# Side-chain recognition between an antibody Fv and a GAF domain-containing protein

The target was a GAF domain-containing protein from Actinomycetota.

Target sequence: MKLCKEIEPQIAELLESMAQSLGTDAAGFAVVNGDESIGYCALYNIADHMGKLSVSKGIDVLGMVLATQKTTVIDNYESFPKAISAWIQVGARSVASAPVLVNGNLVGAMTALSIDKKRNFSQADVETIEAFAGRAASLLEVAMSRQT

Starting Fv, numbered sequentially along each chain: VH: QVQLQQSDAELVKPGASVKISCKASGYLYTSRSMHWVKQKPEQGLEWIGYIRPNNGEIKYNEKFKGKATLTADKSSSTAYMQLNSLTSEDSAVYFCKMGAIHYWGQGTTLTVSS VL: DIVMTQSQKFMSTSLGNRVSVTCKASQNIEKDLAWFQQKPGQSPKTLIYSASIRNSGVPDRFTGSGSGTDFTLTINNVQSEDLAEYFCQQTEDDPYTFGGGTKLEIK

The two are predicted to dock like this:
Amino acid sequence: MKLCKEIEPQIAELLESMAQSLGTDAAGFAVVNGDESIGYCALYNIADHMGKLSVSKGIDVLGMVLATQKTTVIDNYESFPKAISAWIQVGARSVASAPVLVNGNLVGAMTALSIDKKRNFSQADVETIEAFAGRAASLLEVAMSRQT
Amino acid sequence: QVQLQQSDAELVKPGASVKISCKASGYLYTSRSMHWVKQKPEQGLEWIGYIRPNNGEIKYNEKFKGKATLTADKSSSTAYMQLNSLTSEDSAVYFCKMGAIHYWGQGTTLTVSS
Amino acid sequence: DIVMTQSQKFMSTSLGNRVSVTCKASQNIEKDLAWFQQKPGQSPKTLIYSASIRNSGVPDRFTGSGSGTDFTLTINNVQSEDLAEYFCQQTEDDPYTFGGGTKLEIK
Repeated sequence: MKLCKEIEPQIAELLESMAQSLGTDAAGFAVVNGDESIGYCALYNIADHMGKLSVSKGIDVLGMVLATQKTTVIDNYESFPKAISAWIQVGARSVASAPVLVNGNLVGAMTALSIDKKRNFSQADVETIEAFAGRAASLLEVAMSRQT
Repeated sequence: QVQLQQSDAELVKPGASVKISCKASGYLYTSRSMHWVKQKPEQGLEWIGYIRPNNGEIKYNEKFKGKATLTADKSSSTAYMQLNSLTSEDSAVYFCKMGAIHYWGQGTTLTVSS
Repeated sequence: DIVMTQSQKFMSTSLGNRVSVTCKASQNIEKDLAWFQQKPGQSPKTLIYSASIRNSGVPDRFTGSGSGTDFTLTINNVQSEDLAEYFCQQTEDDPYTFGGGTKLEIK
């Protein structure tokens, strides 16, 4: 949370760039709370109250990333059994989220979202999201070293 | 949560134009699609089209191309539908809805009468 | 355009009964179907999306089923407040067409 606030301008720029590169409507950057939960701390084109939600392993796309530490793609969010109704109500239709790893440890996730319109995420799209997740990891690593 | 407030009922003459508004509150508006639907008594519902204020994308049902013009004002969270060259066949209740399935406005009754 | 057909325009039932409203698509729409309830003088209300998922606040007695071309809205234990017209809509491809509606009357 504090680290997210410190890099917020850089993360906001990164989220917008990712959305533009993918042609998606929205994006988010999430941080873990240990290995117990994960929640968004920065959002692009999404209502701010969605940043107050945290999820456990296996819940939402974020909970899948927390559980597997692998990129998760949900082509139809409304049909996803572990979807959160709050995300459906803000119009999430398709989502893809990649883990943010620092020294092999999961510290967050980068998520791309299509709003009110389904889309498929190709392997090339996944590689793009993962590249942006790597850039987010670099920002976090630098910020973490400054806190030390 | 989301509330969609539409403009008041209209009584207009044939050949005129009308502009119906739909103001969103409660949520971030710019990433959502705003849809318009026509309902005549006993004839059910017809999808008119949508606008996405974020990028200006507009889609029309072919039946309404030239009849309806969709616009939006991001700063006021308001979508508009203009209906042109009105005839009695345009008399209906018009709804806005945010997203494909979630939130409906209260409806705006349009009466076209000579 | 995808044509959505609700073959039953009117249905009549008694309190506590079970009714089924049907909707047929002219082509495969997978599960991209919503059900709406419209009470007299009101705007539509979303009941079901993605063929079978209840919208928030919708009672358990409303269930949706089907995929592909044949879809059903089932109302168990019909209540007096269920007096309404029920519409299906496909959300697979624009124009996002509606069924003609089914009016439910309660005796």

All structures were predicted, and every binding outcome was computed from their interfaces rather than measured.

## Trial 1

Heavy-chain R32N and G99Y, with light-chain S50Y, made predicted binding far weaker than that of the starting design, which remained the reference. Heavy-chain R32 had formed a salt bridge with target D116 and hydrogen bonds to the backbone of target Q89 and V90, while light-chain S50 had hydrogen-bonded to target E78. The variant could not be placed reliably, so lost charge pairing and crowding by the tyrosines were only possible explanations.

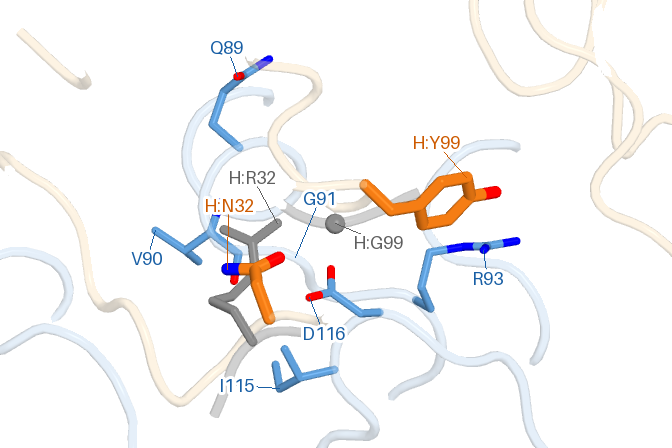
Heavy-chain R32N and G99Y are overlaid on the reference pose near target Q89, V90 and D116, with old side chains gray, new ones orange and target residues blue. Each close-up shows one of several predicted models, with close polar atoms joined by dashes; some don't hold up in repeat predictions, and the text doesn't count them.

## Trial 2

With heavy-chain N54Y and light-chain I29V, predicted affinity increased. The asparagine had only grazed target D25 and N45, whereas the longer tyrosine lay against both and hydrogen-bonded to D25. Light-chain position 29 made no lasting contact, but nearby light-chain E30 and D32 gained salt bridges to target K118 and R93, respectively. Heavy-chain H102 lost its hold on target I88. Either replacement could have supplied the benefit, and both entered the reference.

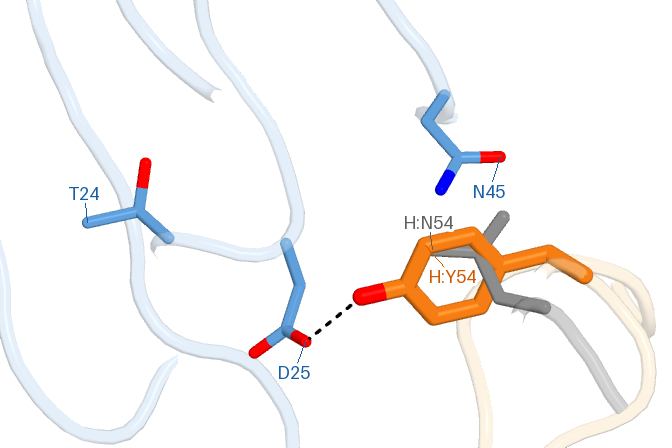
Heavy-chain N54Y is shown beside target T24, D25 and N45.

## Trial 3

The pairing of heavy-chain R52L and light-chain E92W scored far below the reference. In CDR-H2, R52 had formed a salt bridge with target D25 and a hydrogen bond to the backbone of target I115. In CDR-L3, E92 had paired with target K118. No dependable binding geometry emerged, plausibly because neither hydrophobic substitute could complement those charges.

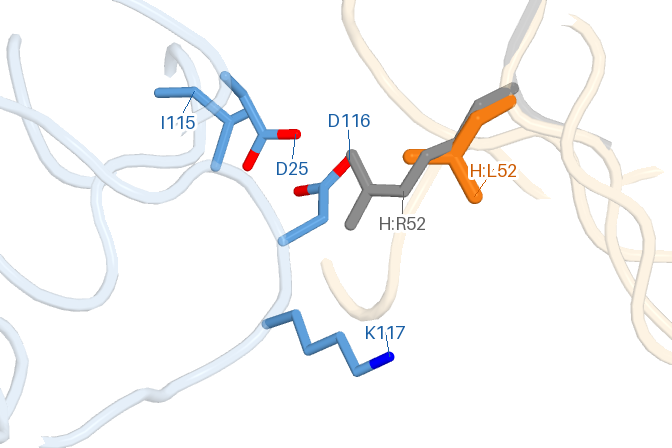
Heavy-chain R52L is superimposed on the reference pose near target D25 and I115.

## Trial 4

Heavy-chain I101L with light-chain D32L and S50R was predicted to be strongly deleterious. Heavy-chain I101 had been marginal to the interface, but light-chain D32 had bridged target R93 and K118, and light-chain S50 had hydrogen-bonded to target E78. Removing an acid and adding an arginine near this basic patch probably spoiled the charge match, although the model was too uncertain to define new contacts.

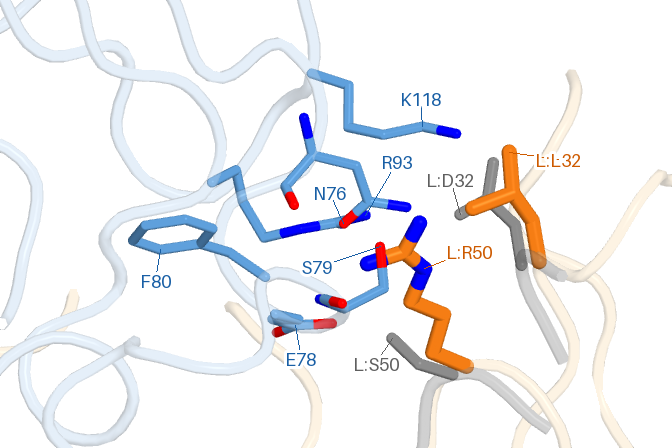
Light-chain S50R and D32L are laid over the reference pose near target E78, R93 and K118.

## Trial 5

After heavy-chain S33Y and Y54T and light-chain I53K, predicted affinity decreased. Heavy-chain Y33 kept the backbone hydrogen bond to target D116, trading the serine's side-chain bond for packing against target D116 and K117. The short heavy-chain T54 no longer engaged target D25 or N45, and light-chain K53 stayed peripheral. Heavy-chain R52 also lost its bond to target I115, and light-chain E30 its salt bridge to target K118. These losses may have outweighed the gains.

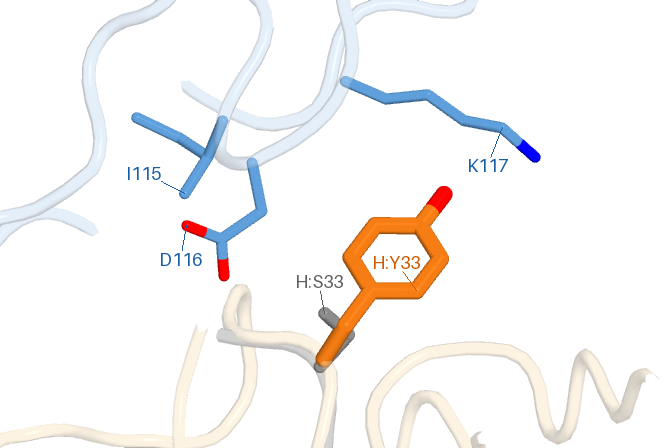
Heavy-chain S33Y appears with target I115, D116 and K117.

## Trial 6

Heavy-chain S33L and I101A, together with light-chain D94E, were expected to enhance affinity greatly. In CDR-H1, L33 preserved the backbone hydrogen bond to target D116 and rested against target D116 and K117. Light-chain E94, one methylene longer than aspartate, reached K117 to form a salt bridge, and heavy-chain Y50 gained a hydrogen bond to the same lysine. Heavy-chain A101 gave up only a glancing contact. Surrounding the lysine with both nonpolar and polar partners was a likely source of the gain, though no replacement was tested alone. All three were carried forward.

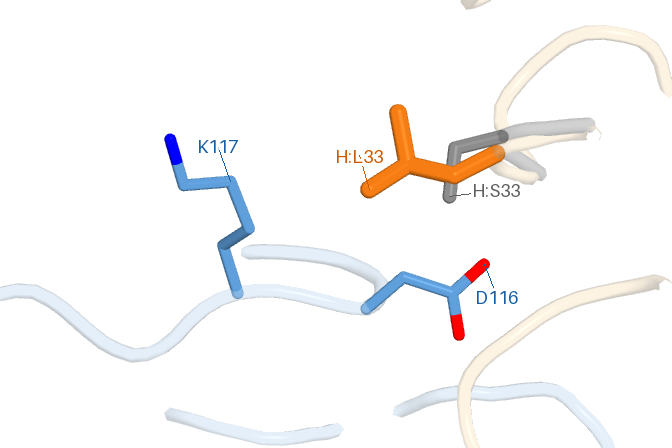
Heavy-chain S33L is shown with target D116 and K117.

## Trial 7

Combining heavy-chain Y54V with light-chain S50V left predicted binding much weaker. In the updated reference, heavy-chain Y54 had hydrogen-bonded to the backbone of target T24 and leaned on target D25 and N45; valine merely brushed N45. Light-chain V50 still touched target E78 but lacked the hydroxyl that had bonded to it. Each valine thus removed a hydrogen bond, suggesting that nonpolar contact was a poor substitute at one or both sites.

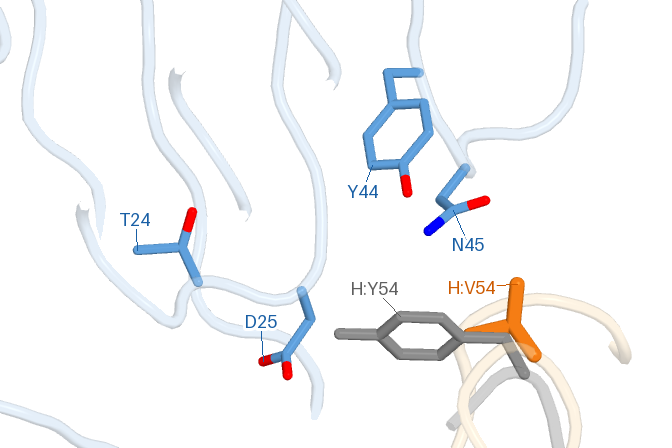
Heavy-chain Y54V is drawn near target T24, D25, Y44 and N45.

## Trial 8

The variant carrying heavy-chain Y29F and G99Y scored below the reference. In CDR-H3, Y99 added packing against target R93 and D116, where glycine had offered little. Heavy-chain position 29 had no persistent contact, yet its neighbors changed: heavy-chain Y27 left target A47, H49 and V90, while heavy-chain L28 met target N45. The contacts did not settle the cause, although partly burying charged groups under a ring may have been costly.

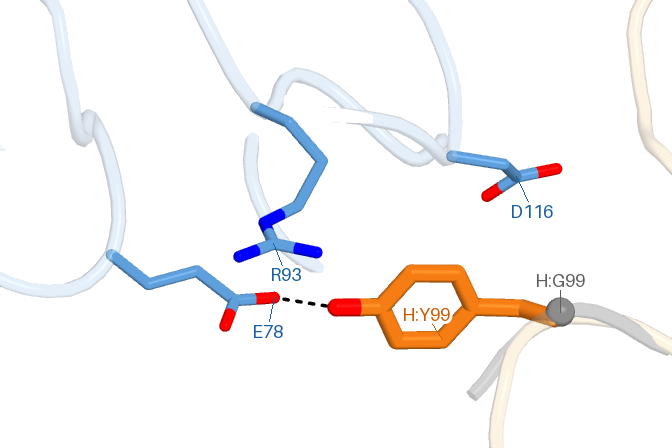
Heavy-chain G99Y is shown among target E78, R93 and D116.

## Trial 9

Heavy-chain Y29F, L33E and Y54H sharply decreased predicted affinity. Heavy-chain E33 brought a negative charge close to target D116 and lost the leucine's packing on target K117. Heavy-chain H54 stayed against target D25 and N45 but made no bond to target T24. Heavy-chain Y27 again disengaged, while heavy-chain T30 gained a hydrogen bond to target N45. Placing an acid beside the aspartate was a plausible contributor to the decline.

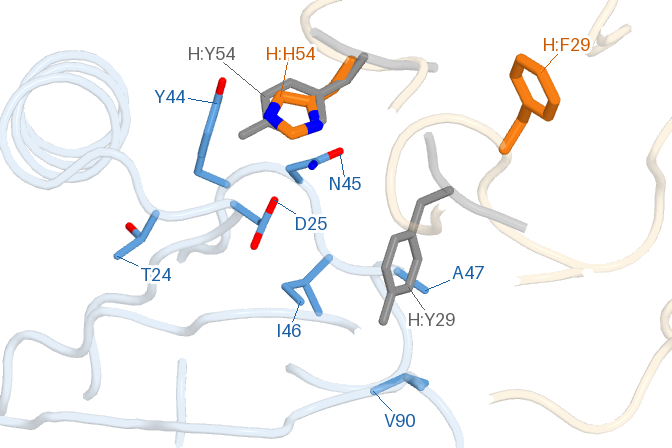
Heavy-chain Y54H and Y29F appear with target T24, D25, N45 and A47.

## Trial 10

Together, heavy-chain S31G, L33I and R52L were expected to reduce affinity severely. Heavy-chain S31 had hydrogen-bonded to the backbone of target N45, and heavy-chain L33 had fitted against target D116 and K117. As in trial 3, heavy-chain R52 was replaced and no trustworthy complex resulted. The recurrence pointed to its bonds with target D25 and I115, without isolating them.

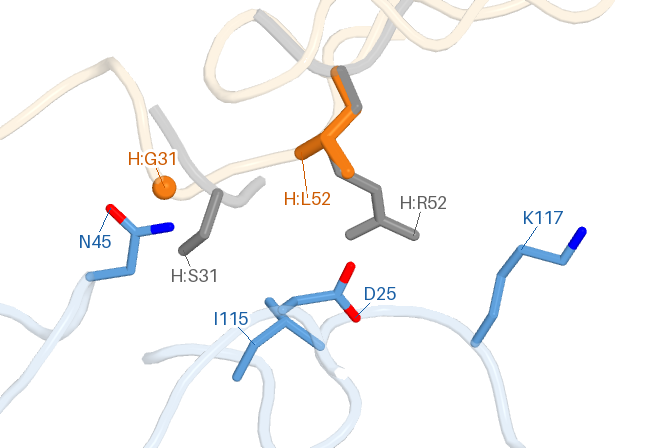
Heavy-chain S31G and R52L are mapped onto the reference pose near target D25, N45 and I115.

## Trial 11

Heavy-chain Y29L and R52K, with light-chain I53L, scored far below the reference. Heavy-chain position 29 still lacked steady contact, and light-chain L53 kept the packing against target E78. Heavy-chain K52 retained the salt bridge to target D25 but lost both the packing there and the hydrogen bond to the backbone of target I115. Positive charge alone therefore seemed insufficient; arginine's broad guanidinium group can serve several partners at once.

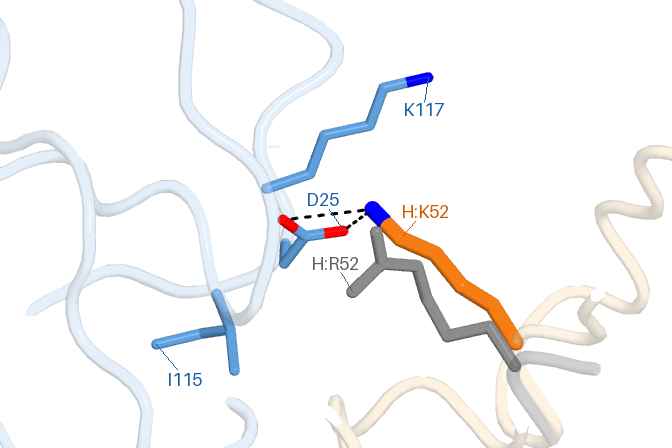
Heavy-chain R52K is drawn with target D25, I115 and K117.

## Trial 12

For heavy-chain L33E and Y54K, predicted binding was far weaker. The Fv shifted on the target, and heavy-chain E33 now formed a salt bridge with target K117 while still lying against target D116. Heavy-chain K54 hydrogen-bonded to target Y44 and touched target N45, but gave up target T24 and D25. The new polar bonds may not have repaid the cost of stripping water from two charged side chains.

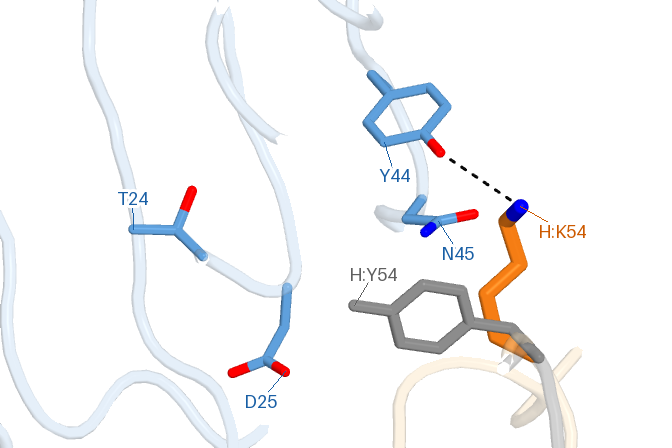
Heavy-chain Y54K is shown near target T24, D25, Y44 and N45.

## Trial 13

The set of heavy-chain Y29S, R32H and L33Y was predicted to be highly deleterious. Histidine, shorter and mostly uncharged, was unlikely to reproduce the bonds of heavy-chain R32 to target D116 and Q89, and tyrosine added bulk where leucine had met target D116 and K117. Heavy-chain Y29 had no stable target contact to lose. The variant's placement was unresolved, leaving this reading tentative.

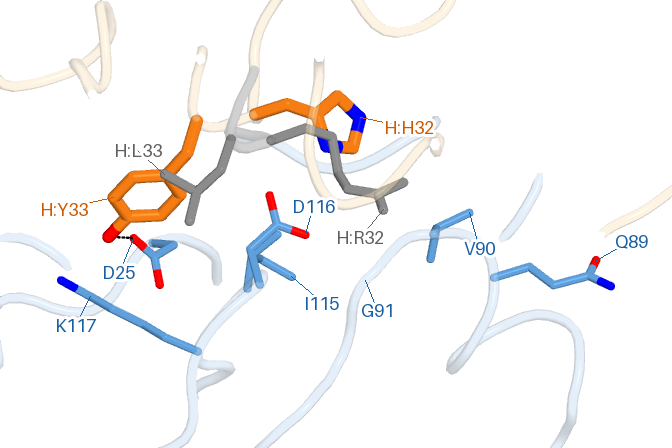
Heavy-chain R32H and L33Y appear near target Q89, V90, D116 and K117.

## Trial 14

Heavy-chain Y29F and Y54N, with light-chain T91S, were predicted to be beneficial and were kept. The restored heavy-chain N54 hydrogen-bonded to target Y44 and rested on target N45. Neither heavy-chain F29 nor light-chain S91 held a steady contact, but heavy-chain L28 and T30 engaged target N45 as heavy-chain Y27 let go of the target. Similar contacts had appeared in the lower-scoring trials 9 and 12, so they did not by themselves explain the gain.

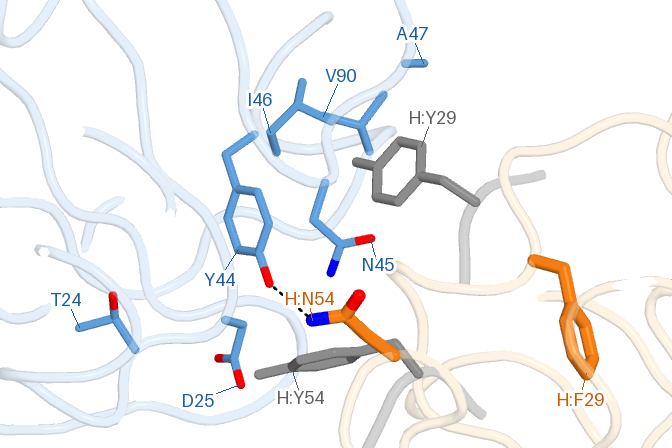
Heavy-chain Y54N and Y29F are shown with target D25, Y44, N45 and A47.

## What the predictions favored

The design from trial 14 was the best overall and scored far above the start. It carried heavy-chain Y29F, S33L and I101A and light-chain I29V, T91S and D94E.

Final sequence: VH: QVQLQQSDAELVKPGASVKISCKASGYLFTSRLMHWVKQKPEQGLEWIGYIRPNNGEIKYNEKFKGKATLTADKSSSTAYMQLNSLTSEDSAVYFCKMGAAHYWGQGTTLTVSS VL: DIVMTQSQKFMSTSLGNRVSVTCKASQNVEKDLAWFQQKPGQSPKTLIYSASIRNSGVPDRFTGSGSGTDFTLTINNVQSEDLAEYFCQQSEDEPYTFGGGTKLEIK

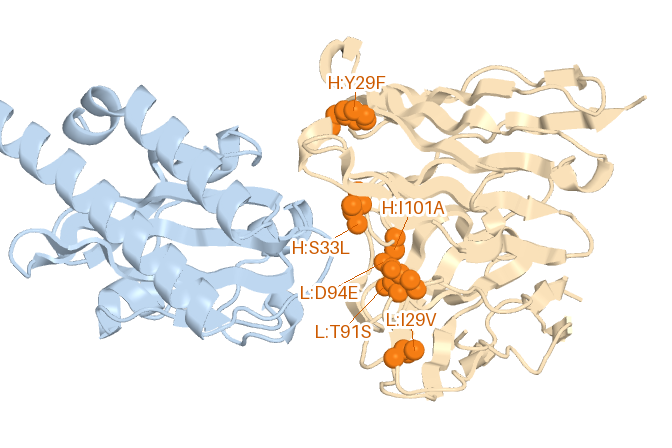
The whole final complex is shown with the target pale blue, the binder pale orange and side chains that differ from the start as orange spheres.

The predictions favored a binder that matched both signs of charge on the target. Arginines at heavy-chain 32 and 52 paired with target D116 and D25 while also bonding to the target backbone. Acids at light-chain 30, 32, 92 and 94 met the basic patch of target R93, K117 and K118, with glutamate providing the reach at 94.

Around these charges, the preferred side chains were leucine at heavy-chain 33, tyrosine at heavy-chain 50, a small hydrogen-bonding serine at light-chain 50, and asparagine or tyrosine at heavy-chain 54, depending on context. Heavy-chain L28, T30 and S31 supplied nonpolar and polar contacts around target N45.

The predictions disfavored replacing either arginine, even with lysine at heavy-chain 52, and exchanging the light-chain acids for hydrophobic residues. Glutamate or tyrosine at heavy-chain 33, tyrosine at heavy-chain 99 and larger residues at light-chain 50 also appeared only in lower-scoring designs. Because every trial combined replacements, these preferences for single positions remained inferences.